The binding site on this Bacteroides Initiator Rep protein domain-containing protein poses a problem of mixed chemistry. Its helices display aromatic and aliphatic side chains among lysines, arginines and glutamates, so a binder must cover nonpolar surface while accommodating charges of both signs.

The target sequence is: MVTTTIYVKPYLAAYMYVRYQNSVVTEFNAIRLKSIENLYHVIKNLTAKRPRNVSWRETGNLTLIIPAPRYGKDPETYNYLGHDSIIIIEEEIETMLKTELHSMMLKNKFRNGIMYKKSLLSFMDKYHIDDKHEDALMKAFQRWRKKIEEEGKKRMNENMVTQR

The starting design, a 66-residue minibinder of four helices, is: MSAEELLDFLRALGFTPEEIERIRERAERGEDLEEAGFDFLKLKIARSKRGELSPEDRRFIRSLSS

Modelled complex:
């Protein structure tokens, strides 16, 4: 078993350890991802040989078990994640968080008439996300809704023009 | 909640007629309409967010898979 430790935004590390709590190898506090997860493949594609003059990263807030595919990269050899790779992994984790959050907010609103803010606060409590992130997460949801609504209106206008 | 109420909710979010029809097709094959609708919602959110990656980031990711 080969692990790597990286630093990501604290709320993303918190999200990961709660989301994958049943997949943590407790001796190493390391998350084992399944190959059905998109993040598994993102990490697998980004692992590289460690450059000869680069030290191992010894600190971080997120420990991951390196993917060990039957075919392809050997984790004993390809186990290094550079700075740019960590940024890409962090962006995928944020996408996972936002997809789950926005879906829950919309589902709760549709099914039970629950206010978006109430769903956001419940999500933050579940994943131990610091209260300071509330405004940024709500704004991200509103921007995404506006973007999707505007895209829908644009397609509706195009259809009306072509139906003459 | 009725099937038509869910589809109206999704239309208001910006789902296209083609996306709505795909959801209906899954329900016609016996899947639960609400589950199909929220599955497509998750896909739409994920695609929207991943579509914000720059072309440089996408090329970088592809170059690492060789």
């Amino acid at each position: 078993m080969v692990t790597t430790t990286i630093y990501v935004k604290p709320y993303l590390a918190a999200y990961m350890y709660v989301r994958y709590q049943n997949s943590v190898v407790t001796e190493f506090n390391a998350i084992r991802l399944k190959s059905i997860e998109n993040l598994y493949h993102v990490i697998k594609n980004l692992t590289a040989k460690r450059p000869r003059n680069v030290s191992w990263r010894e600190t971080g807030n997120l420990t991951l078990i390196i993917p060990a595919p039957r075919y392809g990269k050997d984790p004993e050899t390809y186990n290094y994640l550079g700075h740019d790779s960590i940024i890409i992994i962090e962006e995928e984790i944020e996408t996972m968080l936002k997809t789950e959050l926005h879906s829950m907010m919309l589902k709760n609103k549709f099914r039970n008439g629950i206010m978006y803010k109430k769903s956001l606060l419940s999500f933050m409590d579940k994943y131990h996300i610091d209260d300071k992130h509330e405004d940024a997460l709500m704004k991200a949801f509103q921007r995404w809704r506006k973007k999707i609504e505007e895209e829908g209106k644009k397609r509706m206008n195009e259809n009306m023009v072509t139906q003459r | 909640m009725s099937a038509e109420e869910l589809l109206d909710f999704l239309r208001a979010l910006g789902f296209t007629p083609e996306e709505i029809e795909r959801i209906r097709e899954r329900a016609e094959r016996g899947e639960d309409l609400e589950e199909a609708g929220f599955d497509f919602l998750k896909l739409k959110i994920a695609r929207s967010k991943r579509g914000e990656l720059s072309p440089e980031d996408r090329r970088f990711i592809r170059s690492l898979s060789s």

All structures and binding effects described here come from computation, not experiment. Each mutant carries substitutions in the template, the best binder so far, which is initially the starting design.

## Mutant 1: position 49

Changing lysine 49 to leucine is predicted to raise binding greatly. On binder helix 3, Lys49 lies against target Thr95 and Lys98, bringing like charges together. Leucine keeps both partners, and the gain probably comes from removing the repulsion while preserving hydrocarbon contact. This mutant becomes the template.

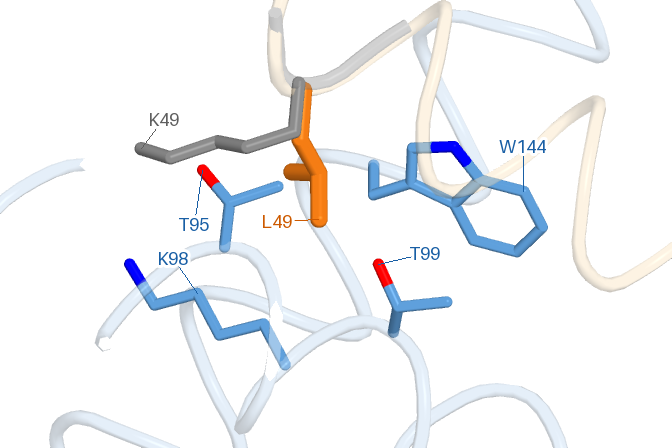
Lysine 49 to leucine beside target Thr95 and Lys98, with the old side chain gray, the new one orange and target residues blue. Throughout, dashed lines are the polar contacts of just the one model drawn; the description keeps to bonds found in a majority of the models.

## Mutant 2: positions 13, 19 and 50

When leucine 13 to methionine, glutamate 19 to aspartate and arginine 50 to tyrosine are set against the template, the predicted advantage lies heavily with the template. Met13 leaves target Leu106 for Ile148, and Tyr50 replaces a salt bridge to target Glu92 with a hydrogen bond. Either change could be costly, whereas position 19 has little contact to lose.

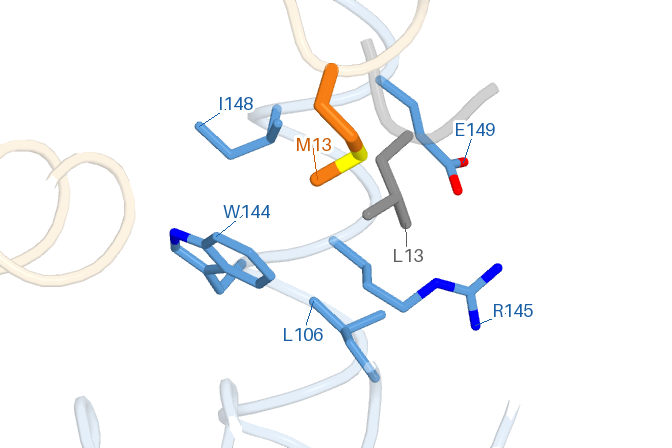
Leucine 13 to methionine, with target Leu106 and Ile148.

## Mutant 3: position 35

Glutamate 35 to methionine leaves the computed stability of the complex essentially unchanged. Neither side chain engages the target consistently, which may explain why the charge is dispensable. The template is retained.

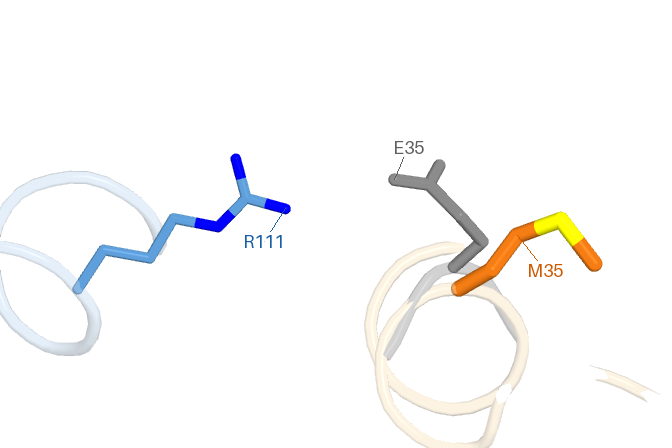
Glutamate 35 to methionine, with target Arg111.

## Mutant 4: positions 39, 45 and 60

The mutant combining aspartate 39 to asparagine, isoleucine 45 to valine and phenylalanine 60 to leucine is expected to bind less tightly than the template. Binder Ile45 sits among target Thr99, His102, Ser103 and Trp144, and valine, a carbon smaller, no longer reaches Ser103. Positions 39 and 60 make no lasting contact in either design, so poorer filling at 45 is a plausible cause, though not an isolated one.

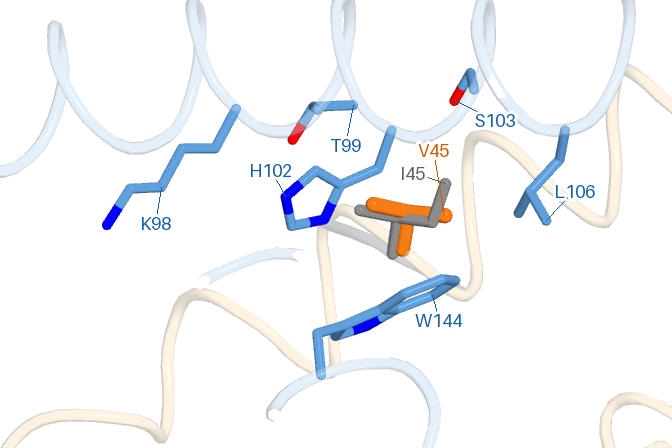
Isoleucine 45 to valine, with target Thr99, His102, Ser103 and Trp144.

## Mutant 5: position 6

Introducing leucine 6 to tryptophan is predicted to lower binding sharply. Both side chains reach target Phe110 from helix 1, but in the mutant binder Phe38 loses its own contact with that ring. The bulky indole may disturb the packing around it.

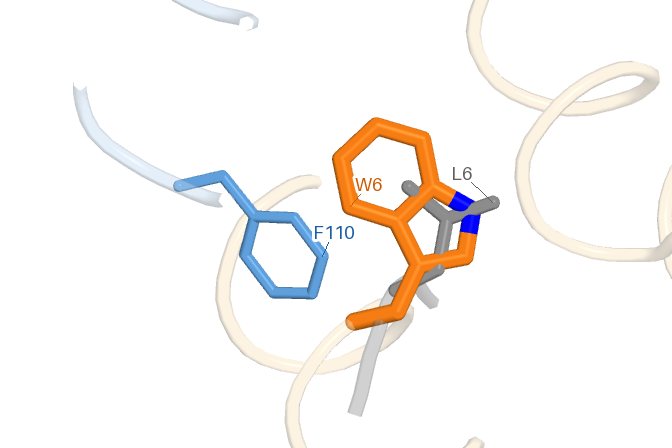
Leucine 6 to tryptophan, with target Phe110.

## Mutant 6: position 50

Between arginine 50 to asparagine and the template, the modelled advantage goes to the template. Arg50, on helix 3, forms a salt bridge with target Glu92 and rests against Thr95, while the short, neutral asparagine only grazes them. This single substitution suggests that charge, reach or both matter here.

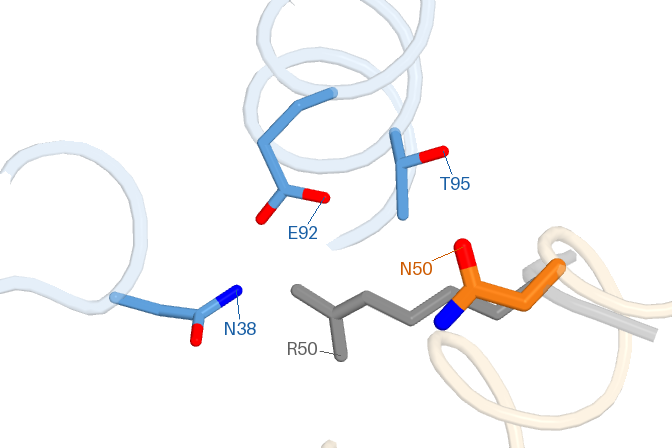
Arginine 50 to asparagine, with target Glu92 and Thr95.

## Mutant 7: positions 12, 29 and 50

Together, alanine 12 to serine, arginine 29 to asparagine and arginine 50 to glutamine destabilize the modelled complex. Position 12 remains marginal to the interface and position 29 outside it. Gln50 gives up the salt bridge to target Glu92 and only brushes Thr95, so a longer neutral amide seems no replacement for arginine either.

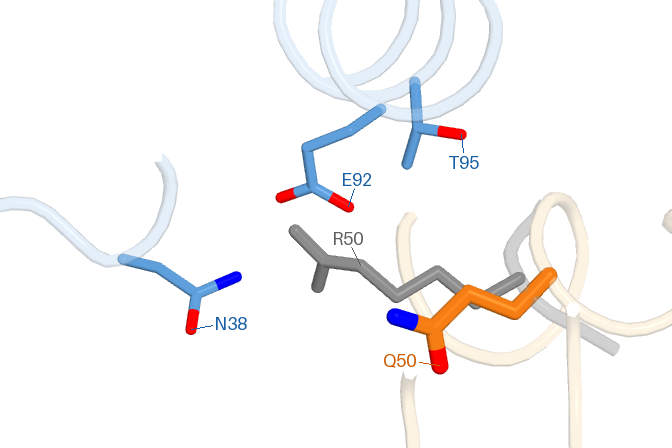
Arginine 50 to glutamine, with target Glu92 and Thr95.

## Mutant 8: positions 15, 51 and 60

With phenylalanine 15 to leucine, glycine 51 to serine and phenylalanine 60 to glutamine, the binder is predicted to bind more tightly than the template. None of the replaced residues holds a persistent target contact, nor does Leu15. The Ser51 hydroxyl, however, hydrogen-bonds to target Lys147, and Gln60 on helix 4 settles against target Ile88.

Binder Phe38, Asp57 and Ile61 also gain contact with target Leu106, Glu91 and Ile88, respectively. Helices 3 and 4 appear better seated, although no substitution can be credited alone. All three join Leu49 in the new template.

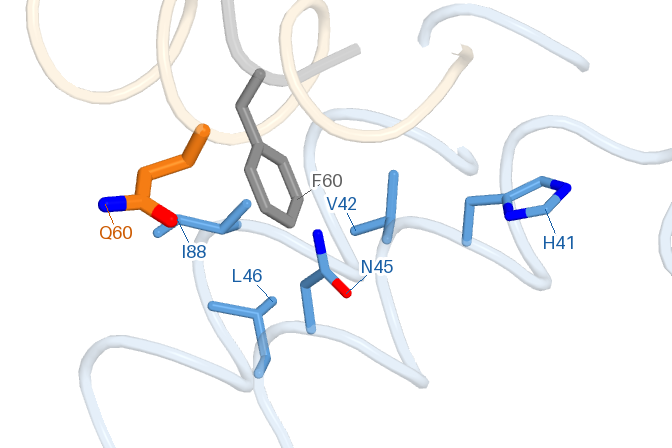
Phenylalanine 60 to glutamine, with target Val42, Leu46 and Ile88.

## Mutant 9: position 6

Introducing leucine 6 to tryptophan into the new template is expected to lower binding. Trp6 still meets target Phe110, but binder Phe9, Leu13 and Thr16 part from target Lys109, Leu106 and Arg155, respectively. New salt bridges from binder Glu35 to target Lys107 and Arg111 apparently fail to compensate. In both backgrounds, tryptophan seems to fit at the expense of other residues.

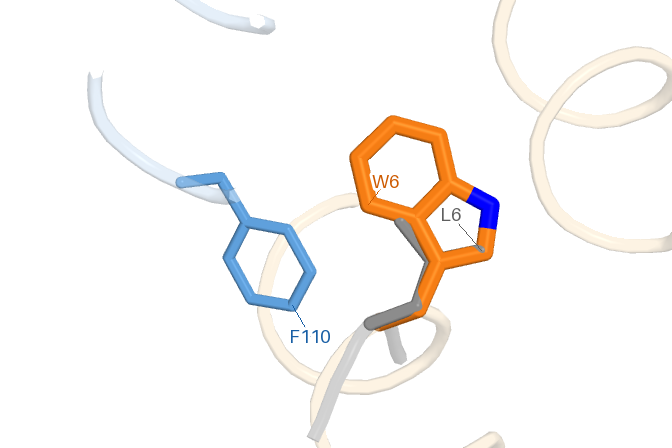
Leucine 6 to tryptophan in the new template, with target Phe110.

## Mutant 10: positions 6, 13 and 17

Comparing leucine 6 to phenylalanine, leucine 13 to tyrosine and proline 17 to glutamate with the template gives a predicted tie. Phe6 keeps target Phe110, Tyr13 extends from target Leu106 to Trp144, Arg145 and Ile148, and position 17 stays uninvolved. Salt bridges form to target Lys107 and Arg111, but binder Phe9 and Thr16 lose contacts. Gains and losses may cancel, and the template stands.

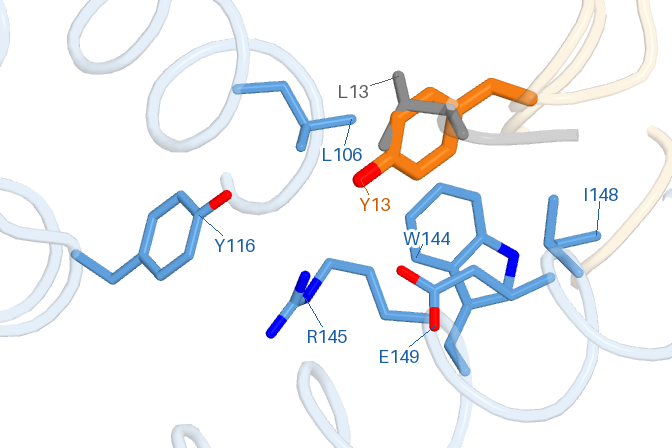
Leucine 13 to tyrosine, with target Leu106, Trp144, Arg145 and Ile148.

## Mutant 11: position 48

Serine 48 to glutamate leaves the modelled complex about as stable as before. Ser48 hydrogen-bonds to target Trp144 and, through a backbone interaction, to Lys147. Glutamate lies against both and forms a salt bridge with Lys147, but also approaches target Glu151. That repulsion and the lost hydrogen bonds probably offset the new ion pair, and serine is kept.

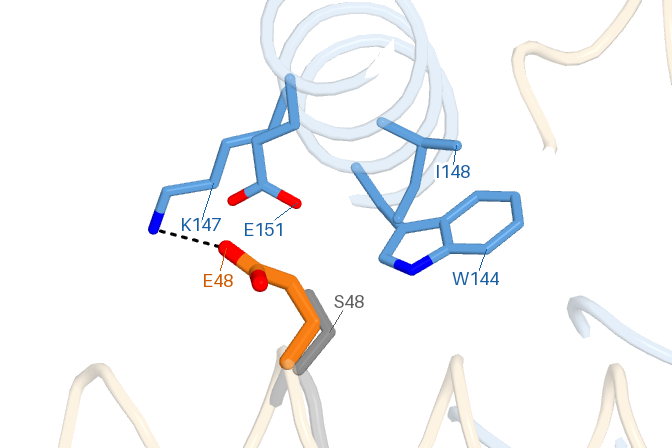
Serine 48 to glutamate, with target Trp144, Lys147 and Glu151.

## Mutant 12: positions 38, 45 and 53

The mutant carrying phenylalanine 38 to tryptophan, isoleucine 45 to methionine and leucine 53 to glutamine is predicted to bind less tightly than the template. Trp38 keeps the same partners, Met45 adds target Leu106, and Gln53, in a loop, hydrogen-bonds to target Thr95 and the Glu91 backbone. Binder Leu41 and Glu34 lose packing against target Leu106 and Arg111, respectively, but the contacts do not clearly explain the decline.

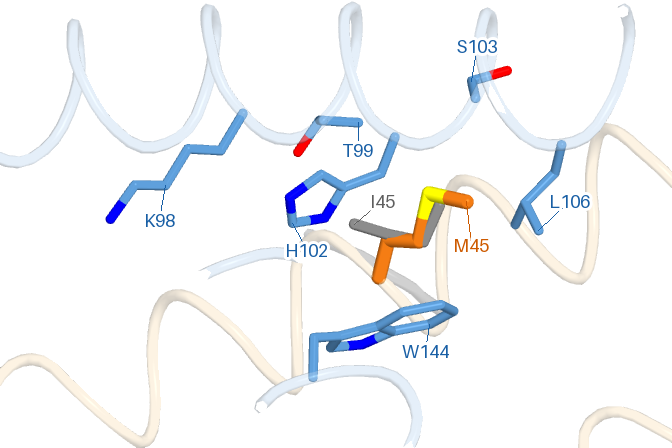
Isoleucine 45 to methionine, with target His102, Leu106 and Trp144.

## Mutant 13: positions 45, 49 and 61

Introducing isoleucine 45 to aspartate, leucine 49 to tryptophan and isoleucine 61 to methionine greatly lowers computed binding. Asp45 hydrogen-bonds to target His102 and Trp144, yet stripping water from a carboxylate may cost more than such bonds return. Trp49 adds a hydrogen bond to target Thr95, while binder Arg50 loses its packing there. Met61 leaves target Glu92 and scarcely reaches Ile88, so the penalty may be shared.

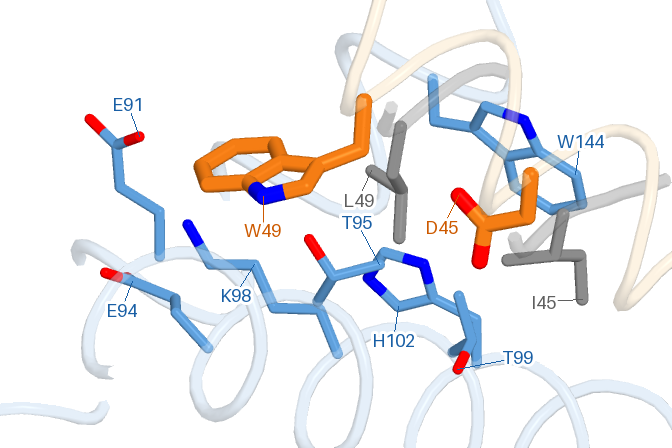
Isoleucine 45 to aspartate and leucine 49 to tryptophan, with target Thr95, Lys98, His102 and Trp144.

## Mutant 14: positions 38, 49 and 64

Against phenylalanine 38 to methionine, leucine 49 to arginine and leucine 64 to lysine, the template holds a large predicted advantage. Met38 loses target Leu106 and Phe110, and Lys64 loses target Val42, both forfeiting nonpolar contact. Arg49 pairs with target Glu94 but returns a positive charge to the vicinity of Lys98, which plausibly revives the repulsion attributed to Lys49.

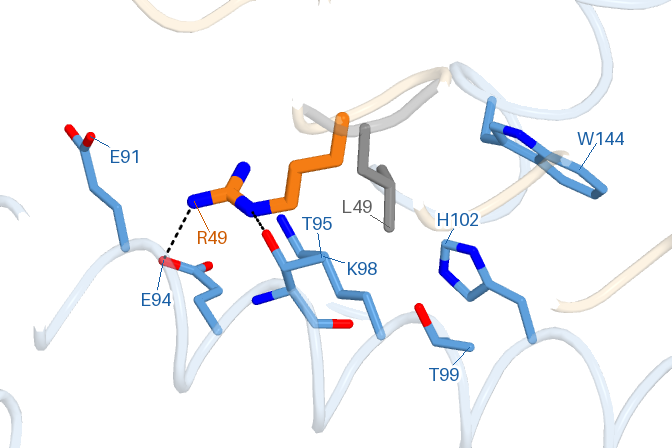
Leucine 49 to arginine, with target Glu94, Thr95 and Lys98.

## Mutant 15: positions 13, 52 and 60

The combination of leucine 13 to tyrosine, glutamate 52 to proline and glutamine 60 to phenylalanine is predicted to destabilize the complex. Tyr13 adds contact with target Trp144 and Arg145, but target Lys147 loses both its salt bridge to binder Glu52 and its hydrogen bond to Ser51. Proline, lacking an amide hydrogen, may distort the end of helix 3. Phe60 also disengages from target Ile88. Since mutant 10 tolerates Tyr13, the other substitutions are the likelier causes.

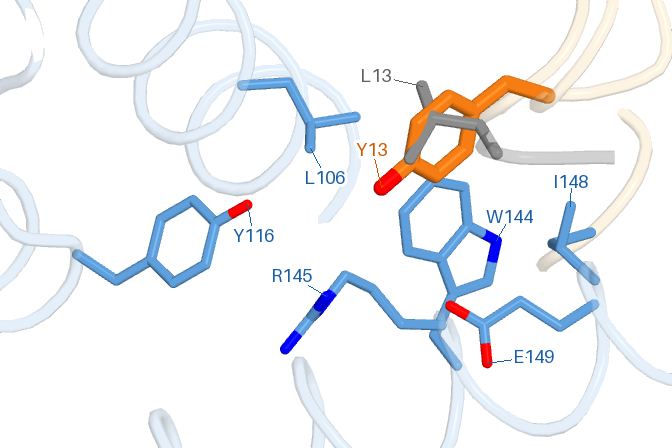
Leucine 13 to tyrosine, with target Leu106, Trp144 and Arg145.

## Mutant 16: positions 6, 13 and 19

The mutant with leucine 6 to isoleucine, leucine 13 to alanine and glutamate 19 to arginine is expected to bind far less tightly than the template. Ile6, branched nearer the backbone, no longer holds target Phe110, and the small Ala13 loses target Leu106. Position 19 gives up only a glancing contact with target Arg155, so weaker hydrophobic anchoring of helix 1 is the probable explanation.

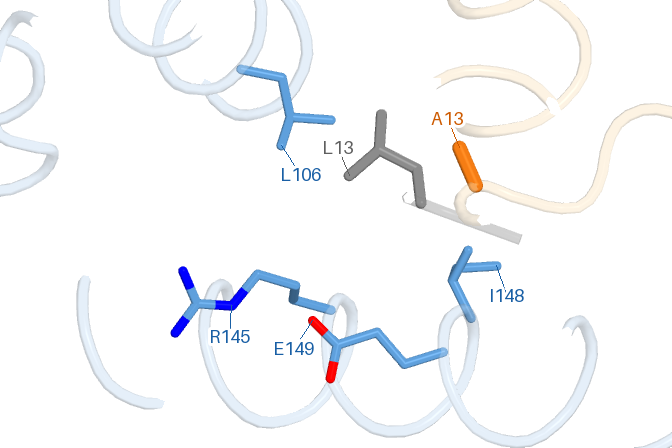
Leucine 13 to alanine, with target Leu106 and Ile148.

## Mutant 17: position 57

Changing aspartate 57 to asparagine is predicted to leave binding about the same. On helix 4, Asp57 touches target Ile88 and the like-charged Glu91. Asparagine removes the charge but also loses these contacts, and binder Gln60 separates from Ile88. Reduced repulsion may balance reduced packing, and the substitution is not adopted.

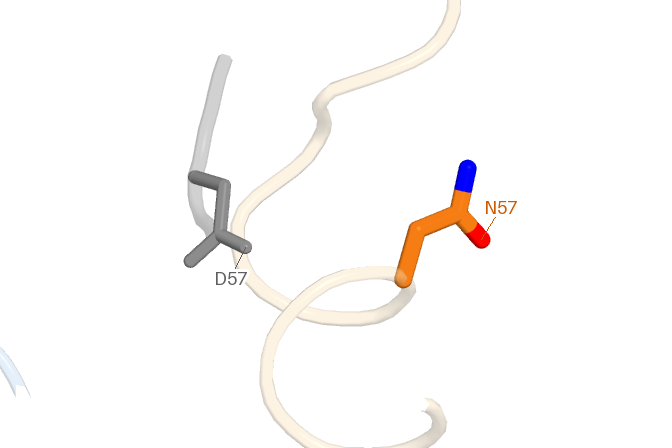
Aspartate 57 to asparagine, with the old binder overlaid on the new pose and no target residue near enough to draw.

## The resulting design

The best design is mutant 8, which carries lysine 49 to leucine, phenylalanine 15 to leucine, glycine 51 to serine and phenylalanine 60 to glutamine. It is predicted to bind far better than the starting design, and its interface is modelled with confidence.

Its sequence is: MSAEELLDFLRALGLTPEEIERIRERAERGEDLEEAGFDFLKLKIARSLRSELSPEDRRQIRSLSS

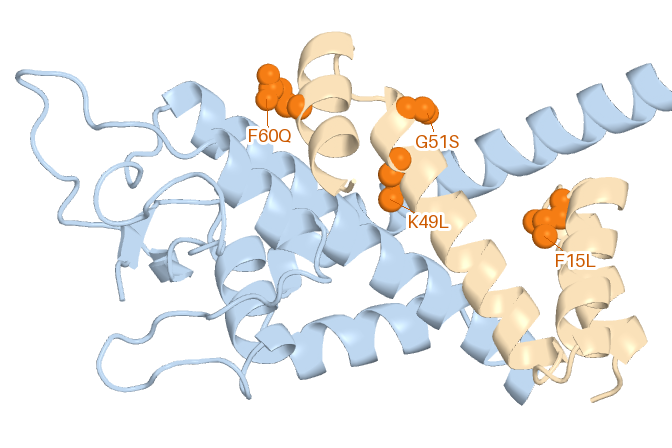
The whole final complex, with the target pale blue, the binder pale orange and side chains that differ from the start as orange spheres.

The predictions favor a binder that covers target Leu106 and Phe110 with nonpolar side chains, here Leu6, Phe9, Leu13, Phe38 and Leu41. They also favor isoleucine at 45, against target His102 and Trp144, and leucine at 49, where removing a positive charge beside target Lys98 gives the clearest gain. Among polar contacts, they prefer arginine at 50 to pair with target Glu92. Evidence from combined substitutions supports Ser51 and Glu52 facing target Lys147, Gln60 and Ile61 against target Ile88, and Leu64 against target Val42.

The same predictions argue against tryptophan at 6, lysine at 49 and asparagine at 50. Less directly, they disfavor other neutral residues at 50, arginine at 49, isoleucine at 6, alanine at 13, proline at 52 and every replacement tried at 45. Positions 35, 48 and 57 tolerate the substitutions tested. On this target, a new salt bridge or hydrogen bond seldom improves predicted binding when existing contacts are lost along with it.